Side-chain substitutions at the interface of a nanobody and a YdhG-like protein

The target was a YdhG-like domain-containing protein from Microbacteriaceae. The binding site comprised its N-terminal helix and the neighbouring strands and loops.

Target sequence: MAHEVSDYLETLTEPTRGRIAALYDEVRRLAPEATEGVSYGMPSLLYRGKGLFSVMSTKKHIGVYPHGNLGELATDVTEAGLGSTTGAIHLREGDMLPPELLARFVERRIAQIDEAR

Starting nanobody (VHH) sequence: QVQLVESGGGVVQPGRSLRLSCAASGFTISFYIMGWYRQAPGKQRELVASIDEPFDSINYADSVKGRFTISRDNSKNTMYLQMNSLKPEDTAVYYCAKLEFSGSSSEFYWGQGTQVTVSS

Computed backbone of the complex, before any changes:
Amino acid sequence: MAHEVSDYLETLTEPTRGRIAALYDEVRRLAPEATEGVSYGMPSLLYRGKGLFSVMSTKKHIGVYPHGNLGELATDVTEAGLGSTTGAIHLREGDMLPPELLARFVERRIAQIDEAR
Amino acid sequence: QVQLVESGGGVVQPGRSLRLSCAASGFTISFYIMGWYRQAPGKQRELVASIDEPFDSINYADSVKGRFTISRDNSKNTMYLQMNSLKPEDTAVYYCAKLEFSGSSSEFYWGQGTQVTVSS
Repeated sequence: MAHEVSDYLETLTEPTRGRIAALYDEVRRLAPEATEGVSYGMPSLLYRGKGLFSVMSTKKHIGVYPHGNLGELATDVTEAGLGSTTGAIHLREGDMLPPELLARFVERRIAQIDEAR
Repeated sequence: QVQLVESGGGVVQPGRSLRLSCAASGFTISFYIMGWYRQAPGKQRELVASIDEPFDSINYADSVKGRFTISRDNSKNTMYLQMNSLKPEDTAVYYCAKLEFSGSSSEFYWGQGTQVTVSS
């Protein structure tokens, strides 16, 4: 059984560990077939062997990497009051990724992977 | 061959300091998540501090924050734990660890451990 996400969580302390674990748990509910693995050198949930969702702690924030760049959903991230880059959403202390927006990213990424045939 | 060798443990009085070293060979420490863990008798091994250079992230357990400092010297391929203001509850075997993500898998590598005993 793959444990890459679980192994990463063992390197973290609370409350960061709990915040990140909750994000991975929600994605598992949205994509129950996802498995743990590595994508772009990060612990990741994988869908059909491709990177679905990664979250890591940094010095300044939690980085959320939904893969496939933020694209058209970048506006929704800004409207939620969150910082971002082309491929990452930034969660500082107190920031929340709206569950509805998380679901949209997960659904989009699954569709991207499935459309690549 | 990956090897991690801890040193610097000992017996000290409360309030004193120790510096632990973890000499690494067979890999370059700056490319991996590295950490210090400790295990007291009858307890589970717990994270003390971790350092992830690629993401510029350092984590400390609440019980050691402000007293312990994790660092590394990449030119010597060595990680350190500076332990100040030691308390009896810091008594444990201290392990350095490397977390490697390789392909689609992960693995922890552990050193042999070094005993730290804080008693009056």

Nothing was measured experimentally; all structures and effects on binding were computed. Residues were numbered sequentially along each chain rather than by an antibody scheme. Each mutant was made from, and compared with, the running best, initially the starting design.

1. Swapping in L99S/G103M/F108R was predicted to make the nanobody a far weaker binder. In CDR3, Leu99 and Phe108 had both rested on target Asp7 and Thr11, while Gly103 had grazed target Val38. The mutant could not be placed reliably. Stripping hydrophobic cover from the helix was a plausible cause, although no substitution was isolated.

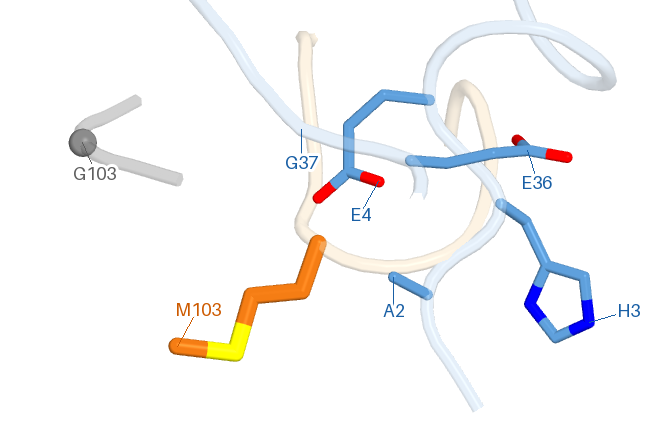
G103M overlaid on the earlier pose, with the old residue in gray, the new in orange, and target residues including His3, Glu4 and Glu36 in blue. Each close-up shows one of several predicted models, with close polar atoms joined by dashes; some don't hold up in repeat predictions, and the text doesn't count them.

2. For G103R/S106D, the prediction was much worse binding. Binder Ser106 had lain against target Glu4 and hydrogen-bonded to Asp7. No dependable complex emerged. An aspartate beside these two carboxylates may have been repelled, but the bulky arginine replacing binder Gly103 could equally have been responsible.

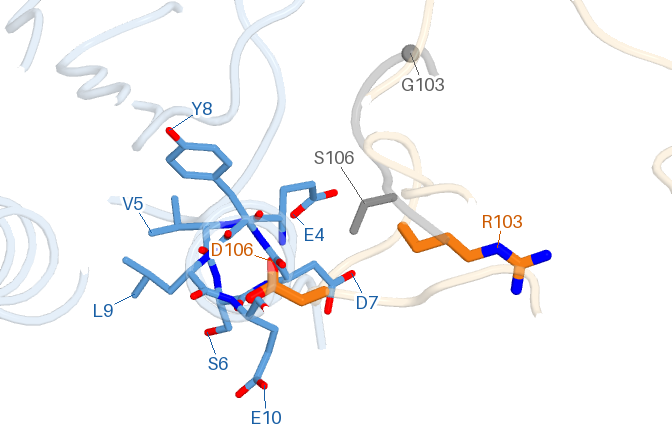
G103R/S106D overlaid on the earlier pose, near target Glu4, Asp7 and Tyr8.

3. Introducing S50D/F55W/S105Y was predicted to lower binding sharply. In CDR2, Ser50 had hydrogen-bonded to the backbone of target Thr11, and Phe55 had covered target Met42, Met56 and Thr58; binder Ser105 had made only marginal contact. The mutant's orientation was uncertain. Aspartate may have suited the backbone poorly, but its effect was inseparable from that of the added aromatic bulk.

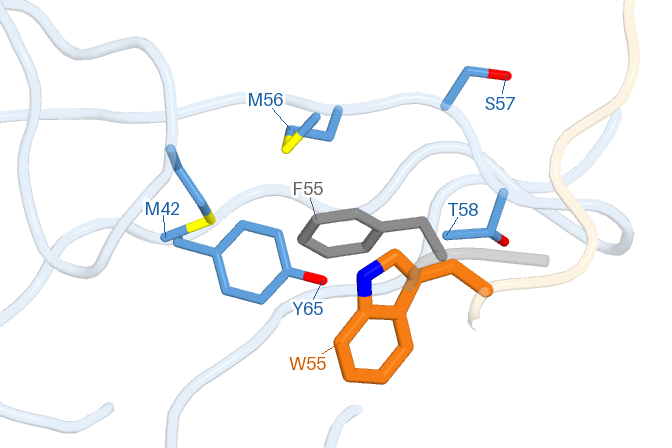
F55W overlaid on the earlier pose, near target Met42, Met56 and Thr58.

4. Swapping in I33V alone was expected to leave a far weaker binder. Ile33, in CDR1, had packed against Tyr8 and Thr11 of the target helix, and no convincing binding mode was found with valine. Being one carbon shorter, valine probably filled this nonpolar contact less completely.

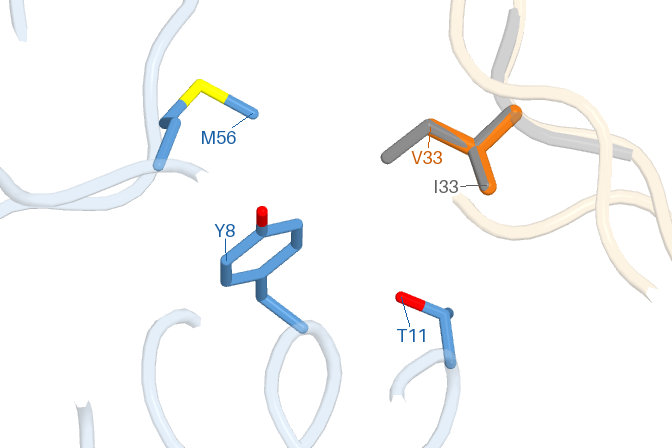
I33V overlaid on the earlier pose, near target Tyr8, Thr11 and Met56.

5. The computed verdict on G103K was much worse binding. Binder Gly103 had only brushed target Val38, so lost contacts did not explain why the complex became ill-defined. The loop may have required a backbone conformation favored by glycine, or lacked room for a long side chain.

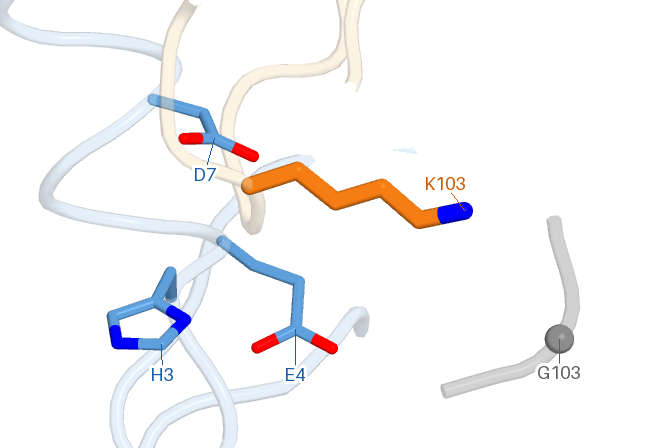
G103K overlaid on the earlier pose, near target His3, Glu4 and Asp7.

6. Introducing I33V/D52Y/S105K raised predicted binding, and this mutant became the running best. Binder Tyr52 packed against target Met56, which aspartate had scarcely reached. Binder Val33 kept target Thr11 but lost Tyr8, and Lys105 remained peripheral. Elsewhere, binder Ser106 gained a backbone hydrogen bond to target Glu4, while binder Ser57 lost its packing against target Thr58. Aromatic rings pair well with methionine, making Tyr52 a plausible contributor, though the three substitutions were not separated here.

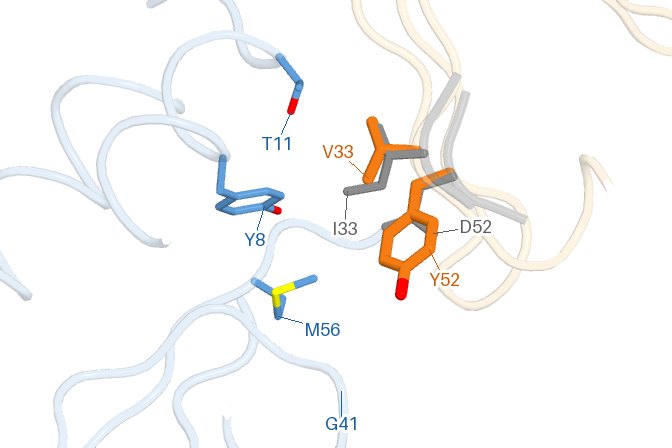
I33V/D52Y with target Tyr8, Thr11, Gly41 and Met56.

7. Swapping in S57T/L99A/S104D gave a far weaker binder in the prediction. Both binder serines had been marginal, whereas Leu99 had covered target Asp7 and Thr11. The resulting arrangement was unreliable. Alanine may have left a cavity over the helix, and binder Asp104 may have brought negative charge too near target Glu4.

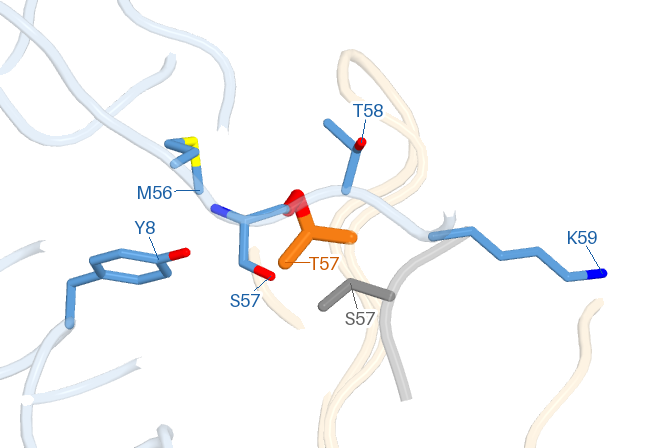
Binder S57T with target Met56, Ser57, Thr58 and Lys59.

8. For S50Y, much worse binding was expected. Binder Ser50 had sat against target Thr11 and hydrogen-bonded to its backbone, and the tyrosine mutant found no well-defined placement. This close approach probably accommodated a small hydroxyl-bearing side chain but not a phenol ring.

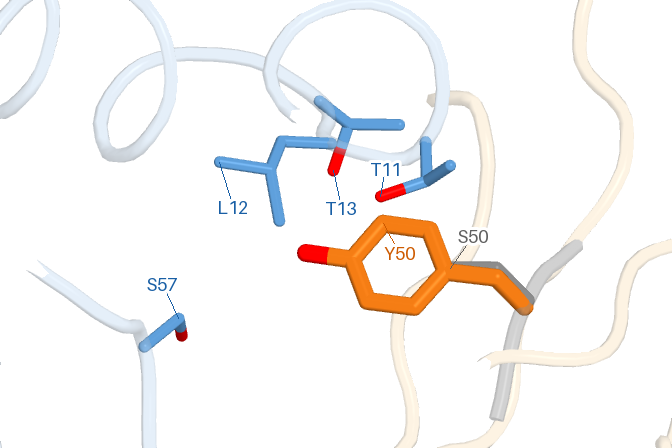
S50Y overlaid on the earlier pose, near target Thr11, Leu12 and Thr13.

9. Introducing S50Q/F108R greatly lowered computed binding. The substitutions removed both the binder serine bonded to target Thr11 and the ring lying over target Asp7 and Thr11, and no trustworthy complex remained. Glutamine may have been too long, and arginine, despite the nearby acid, a poor replacement for flat nonpolar packing.

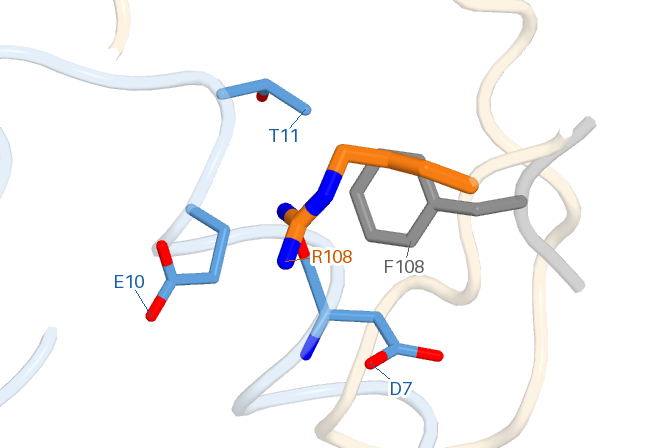
F108R overlaid on the earlier pose, near target Asp7, Glu10 and Thr11.

10. Swapping in V33E/D56Q was modelled as yielding a far weaker binder. Binder Val33 had contacted target Thr11, and binder Asp56 had packed against target Lys59, with a hydrogen bond between their backbones. The new contacts could not be established. Since glutamine could in principle retain a backbone bond, burial of the glutamate's charge seemed the likelier, though unproven, cause.

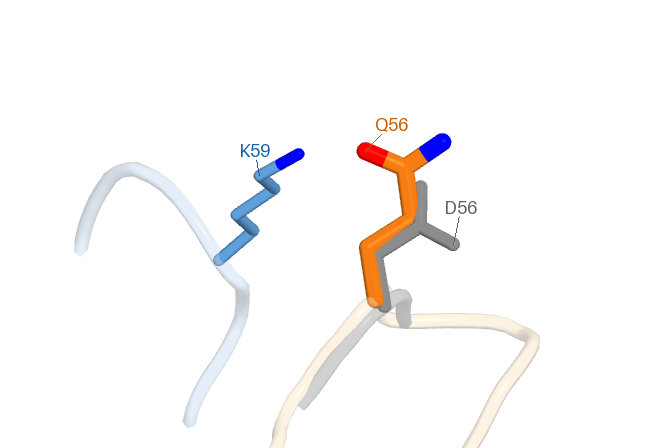
D56Q overlaid on the earlier pose, near target Lys59.

11. For K105S/E107R, the prediction was better binding, and both substitutions entered the running best. The restored binder Ser105 hydrogen-bonded to target Glu4, which lysine had hardly touched, although binder Ser106 lost its backbone bond to that residue. Binder Arg107 made no persistent contact, whereas Glu107 had grazed target Asp7. Either the serine's bond or relief of repulsion near the acidic helix could have accounted for the gain.

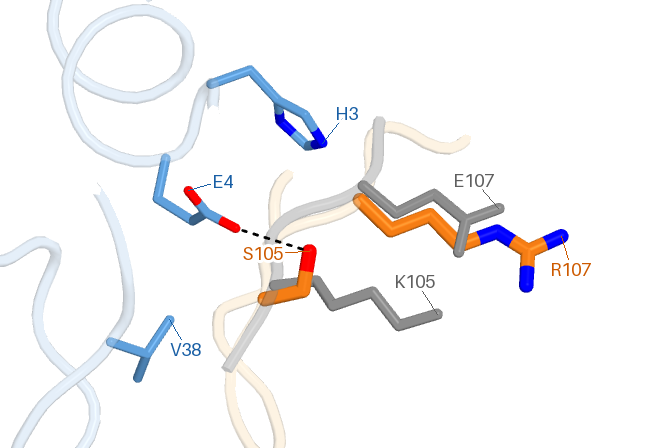
K105S/E107R with target His3, Glu4 and Val38.

12. Introducing V33I increased predicted binding, and this reversion became the running best. Binder Val33 had reached only target Thr11, whereas isoleucine also reached Tyr8. Together with mutant 4, this showed that isoleucine was preferred in two backgrounds, probably because its extra carbon closed the gap to the aromatic ring.

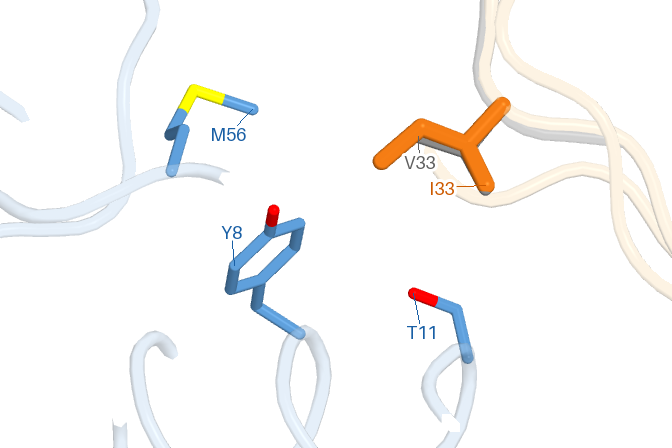
V33I with target Tyr8, Thr11 and Met56.

13. Swapping in S106Y was predicted to leave a far weaker binder. In the running best, Ser106 had hydrogen-bonded to target His3 and Asp7 while resting against Glu4. The mutant could not be positioned with confidence, suggesting that tyrosine crowded this polar niche and carried its hydroxyl beyond the serine's partners.

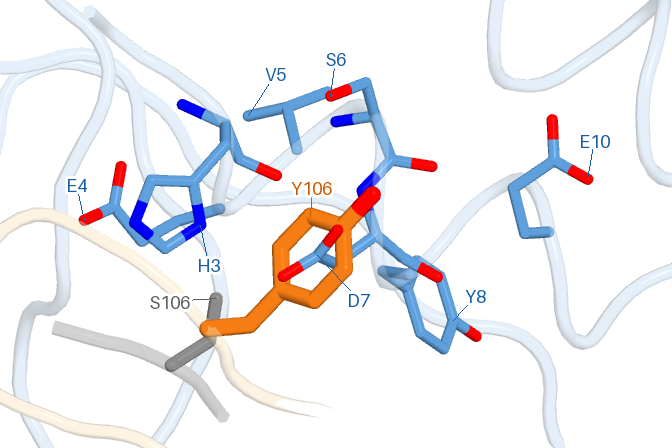
S106Y overlaid on the earlier pose, near target His3, Glu4 and Asp7.

14. The computed result for F55A/S105T/S106G was worse binding. Binder Ala55 retained the contact with target Thr58 and a backbone hydrogen bond to Lys59, but lost Met56. The side-chain hydrogen bonds from the binder serines to target His3, Glu4 and Asp7 also disappeared. In exchange, target Glu4 gained a backbone bond from binder Gly106 and packing from Phe101, and binder Asp56 formed a salt bridge with target Lys59. These gains apparently fell short of the combined losses.

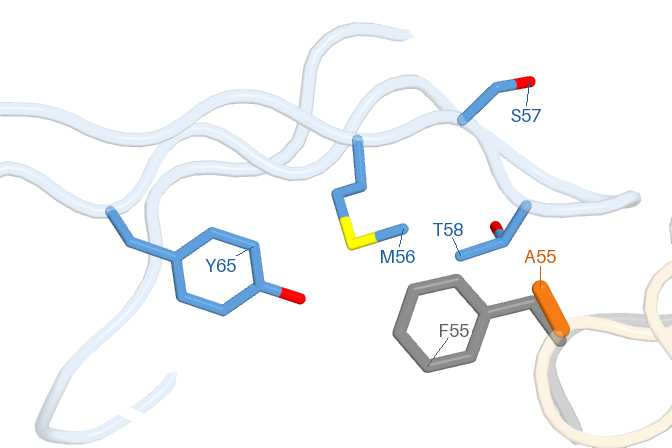
F55A with target Met56, Ser57, Thr58 and Tyr65.

15. Introducing I33N/D56M/S57L was expected to lower binding severely. Binder Ile33 had covered target Tyr8 and Thr11, binder Asp56 had leaned on target Lys59, and binder Ser57 had been peripheral. No reliable geometry was obtained. A polar asparagine plausibly disrupted packing on the helix, although the two larger CDR2 side chains may also have contributed.

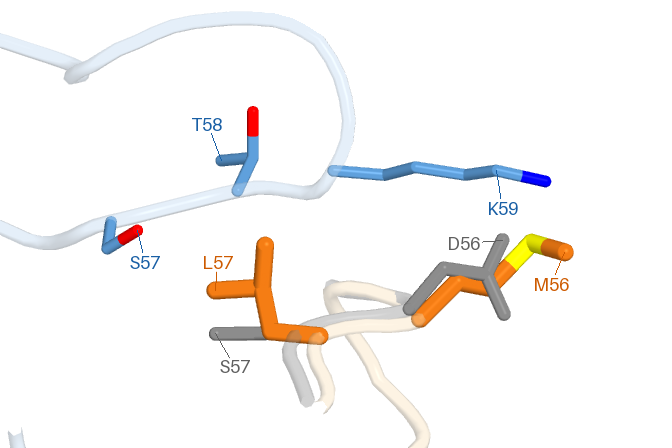
Binder D56M/S57L overlaid on the earlier pose, near target Ser57, Thr58 and Lys59.

16. Swapping in F55W/G103Y produced a far weaker binder in the model. Binder Trp55 kept the phenylalanine's contacts with target Met56, Thr58 and Lys59 and added Met42, while binder Phe101 lost its own contact with Met42. Binder Tyr103, like glycine, only skimmed target Val38. Tryptophan may have displaced Phe101, or tyrosine may have strained CDR3, but the contacts alone did not explain so large a decline.

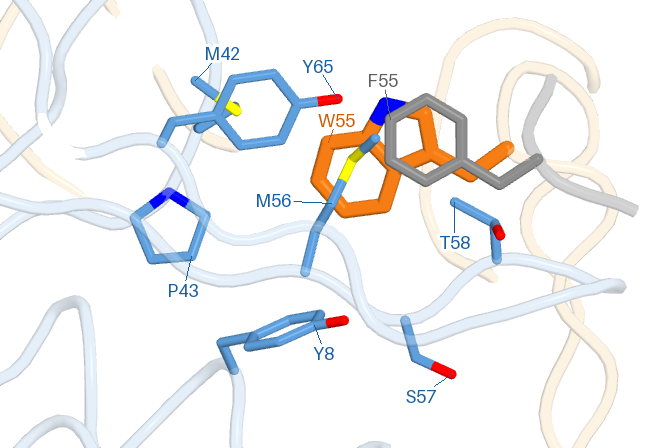
F55W with target Met42, Pro43, Met56 and Thr58.

Mutant 12 was the best design overall, with far better predicted binding than the starting design and a confidently modelled interface. Because positions 33 and 105 had reverted, it differed from the start only by D52Y/E107R.

Final nanobody sequence: QVQLVESGGGVVQPGRSLRLSCAASGFTISFYIMGWYRQAPGKQRELVASIYEPFDSINYADSVKGRFTISRDNSKNTMYLQMNSLKPEDTAVYYCAKLEFSGSSSRFYWGQGTQVTVSS

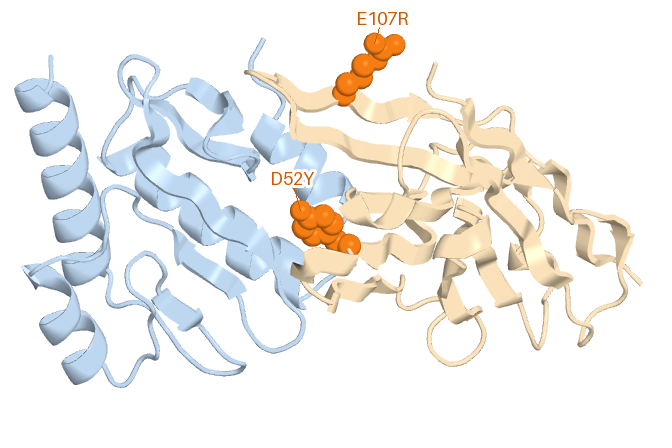
The whole final complex, with the target in pale blue, the binder in pale orange, and the side chains differing from the start as orange spheres.

The predictions favored a binder that covered the target's N-terminal helix with hydrophobic side chains. Binder Ile33, Leu99 and Phe108 surrounded target Thr11 and extended to Asp7 and Tyr8, while framework Leu47 continued the packing to target Leu12 and Thr13. Aromatic residues suited the adjoining methionine-rich surface, with binder Tyr52 and Phe55 on target Met56, and binder Phe101 among target Tyr8, Val38, Met42 and Pro43.

Small hydrogen-bonding residues were favored at close approaches: binder Ser50 at the backbone of target Thr11, and binder Ser105 and Ser106 beside target His3, Glu4 and Asp7. Further hydrogen bonds joined binder Tyr37 to the backbone of target Glu10, binder Asn59 to target Thr13, and the CDR2 backbone to target Lys59.

Single substitutions argued against shortening binder Ile33, placing tyrosine at 50 or 106, or replacing Gly103 with lysine. Less directly, the combined mutants disfavored other large residues at 103, polar residues at 33, the loss of Phe55, Leu99 or Phe108, and acidic CDR3 side chains facing the acidic helix.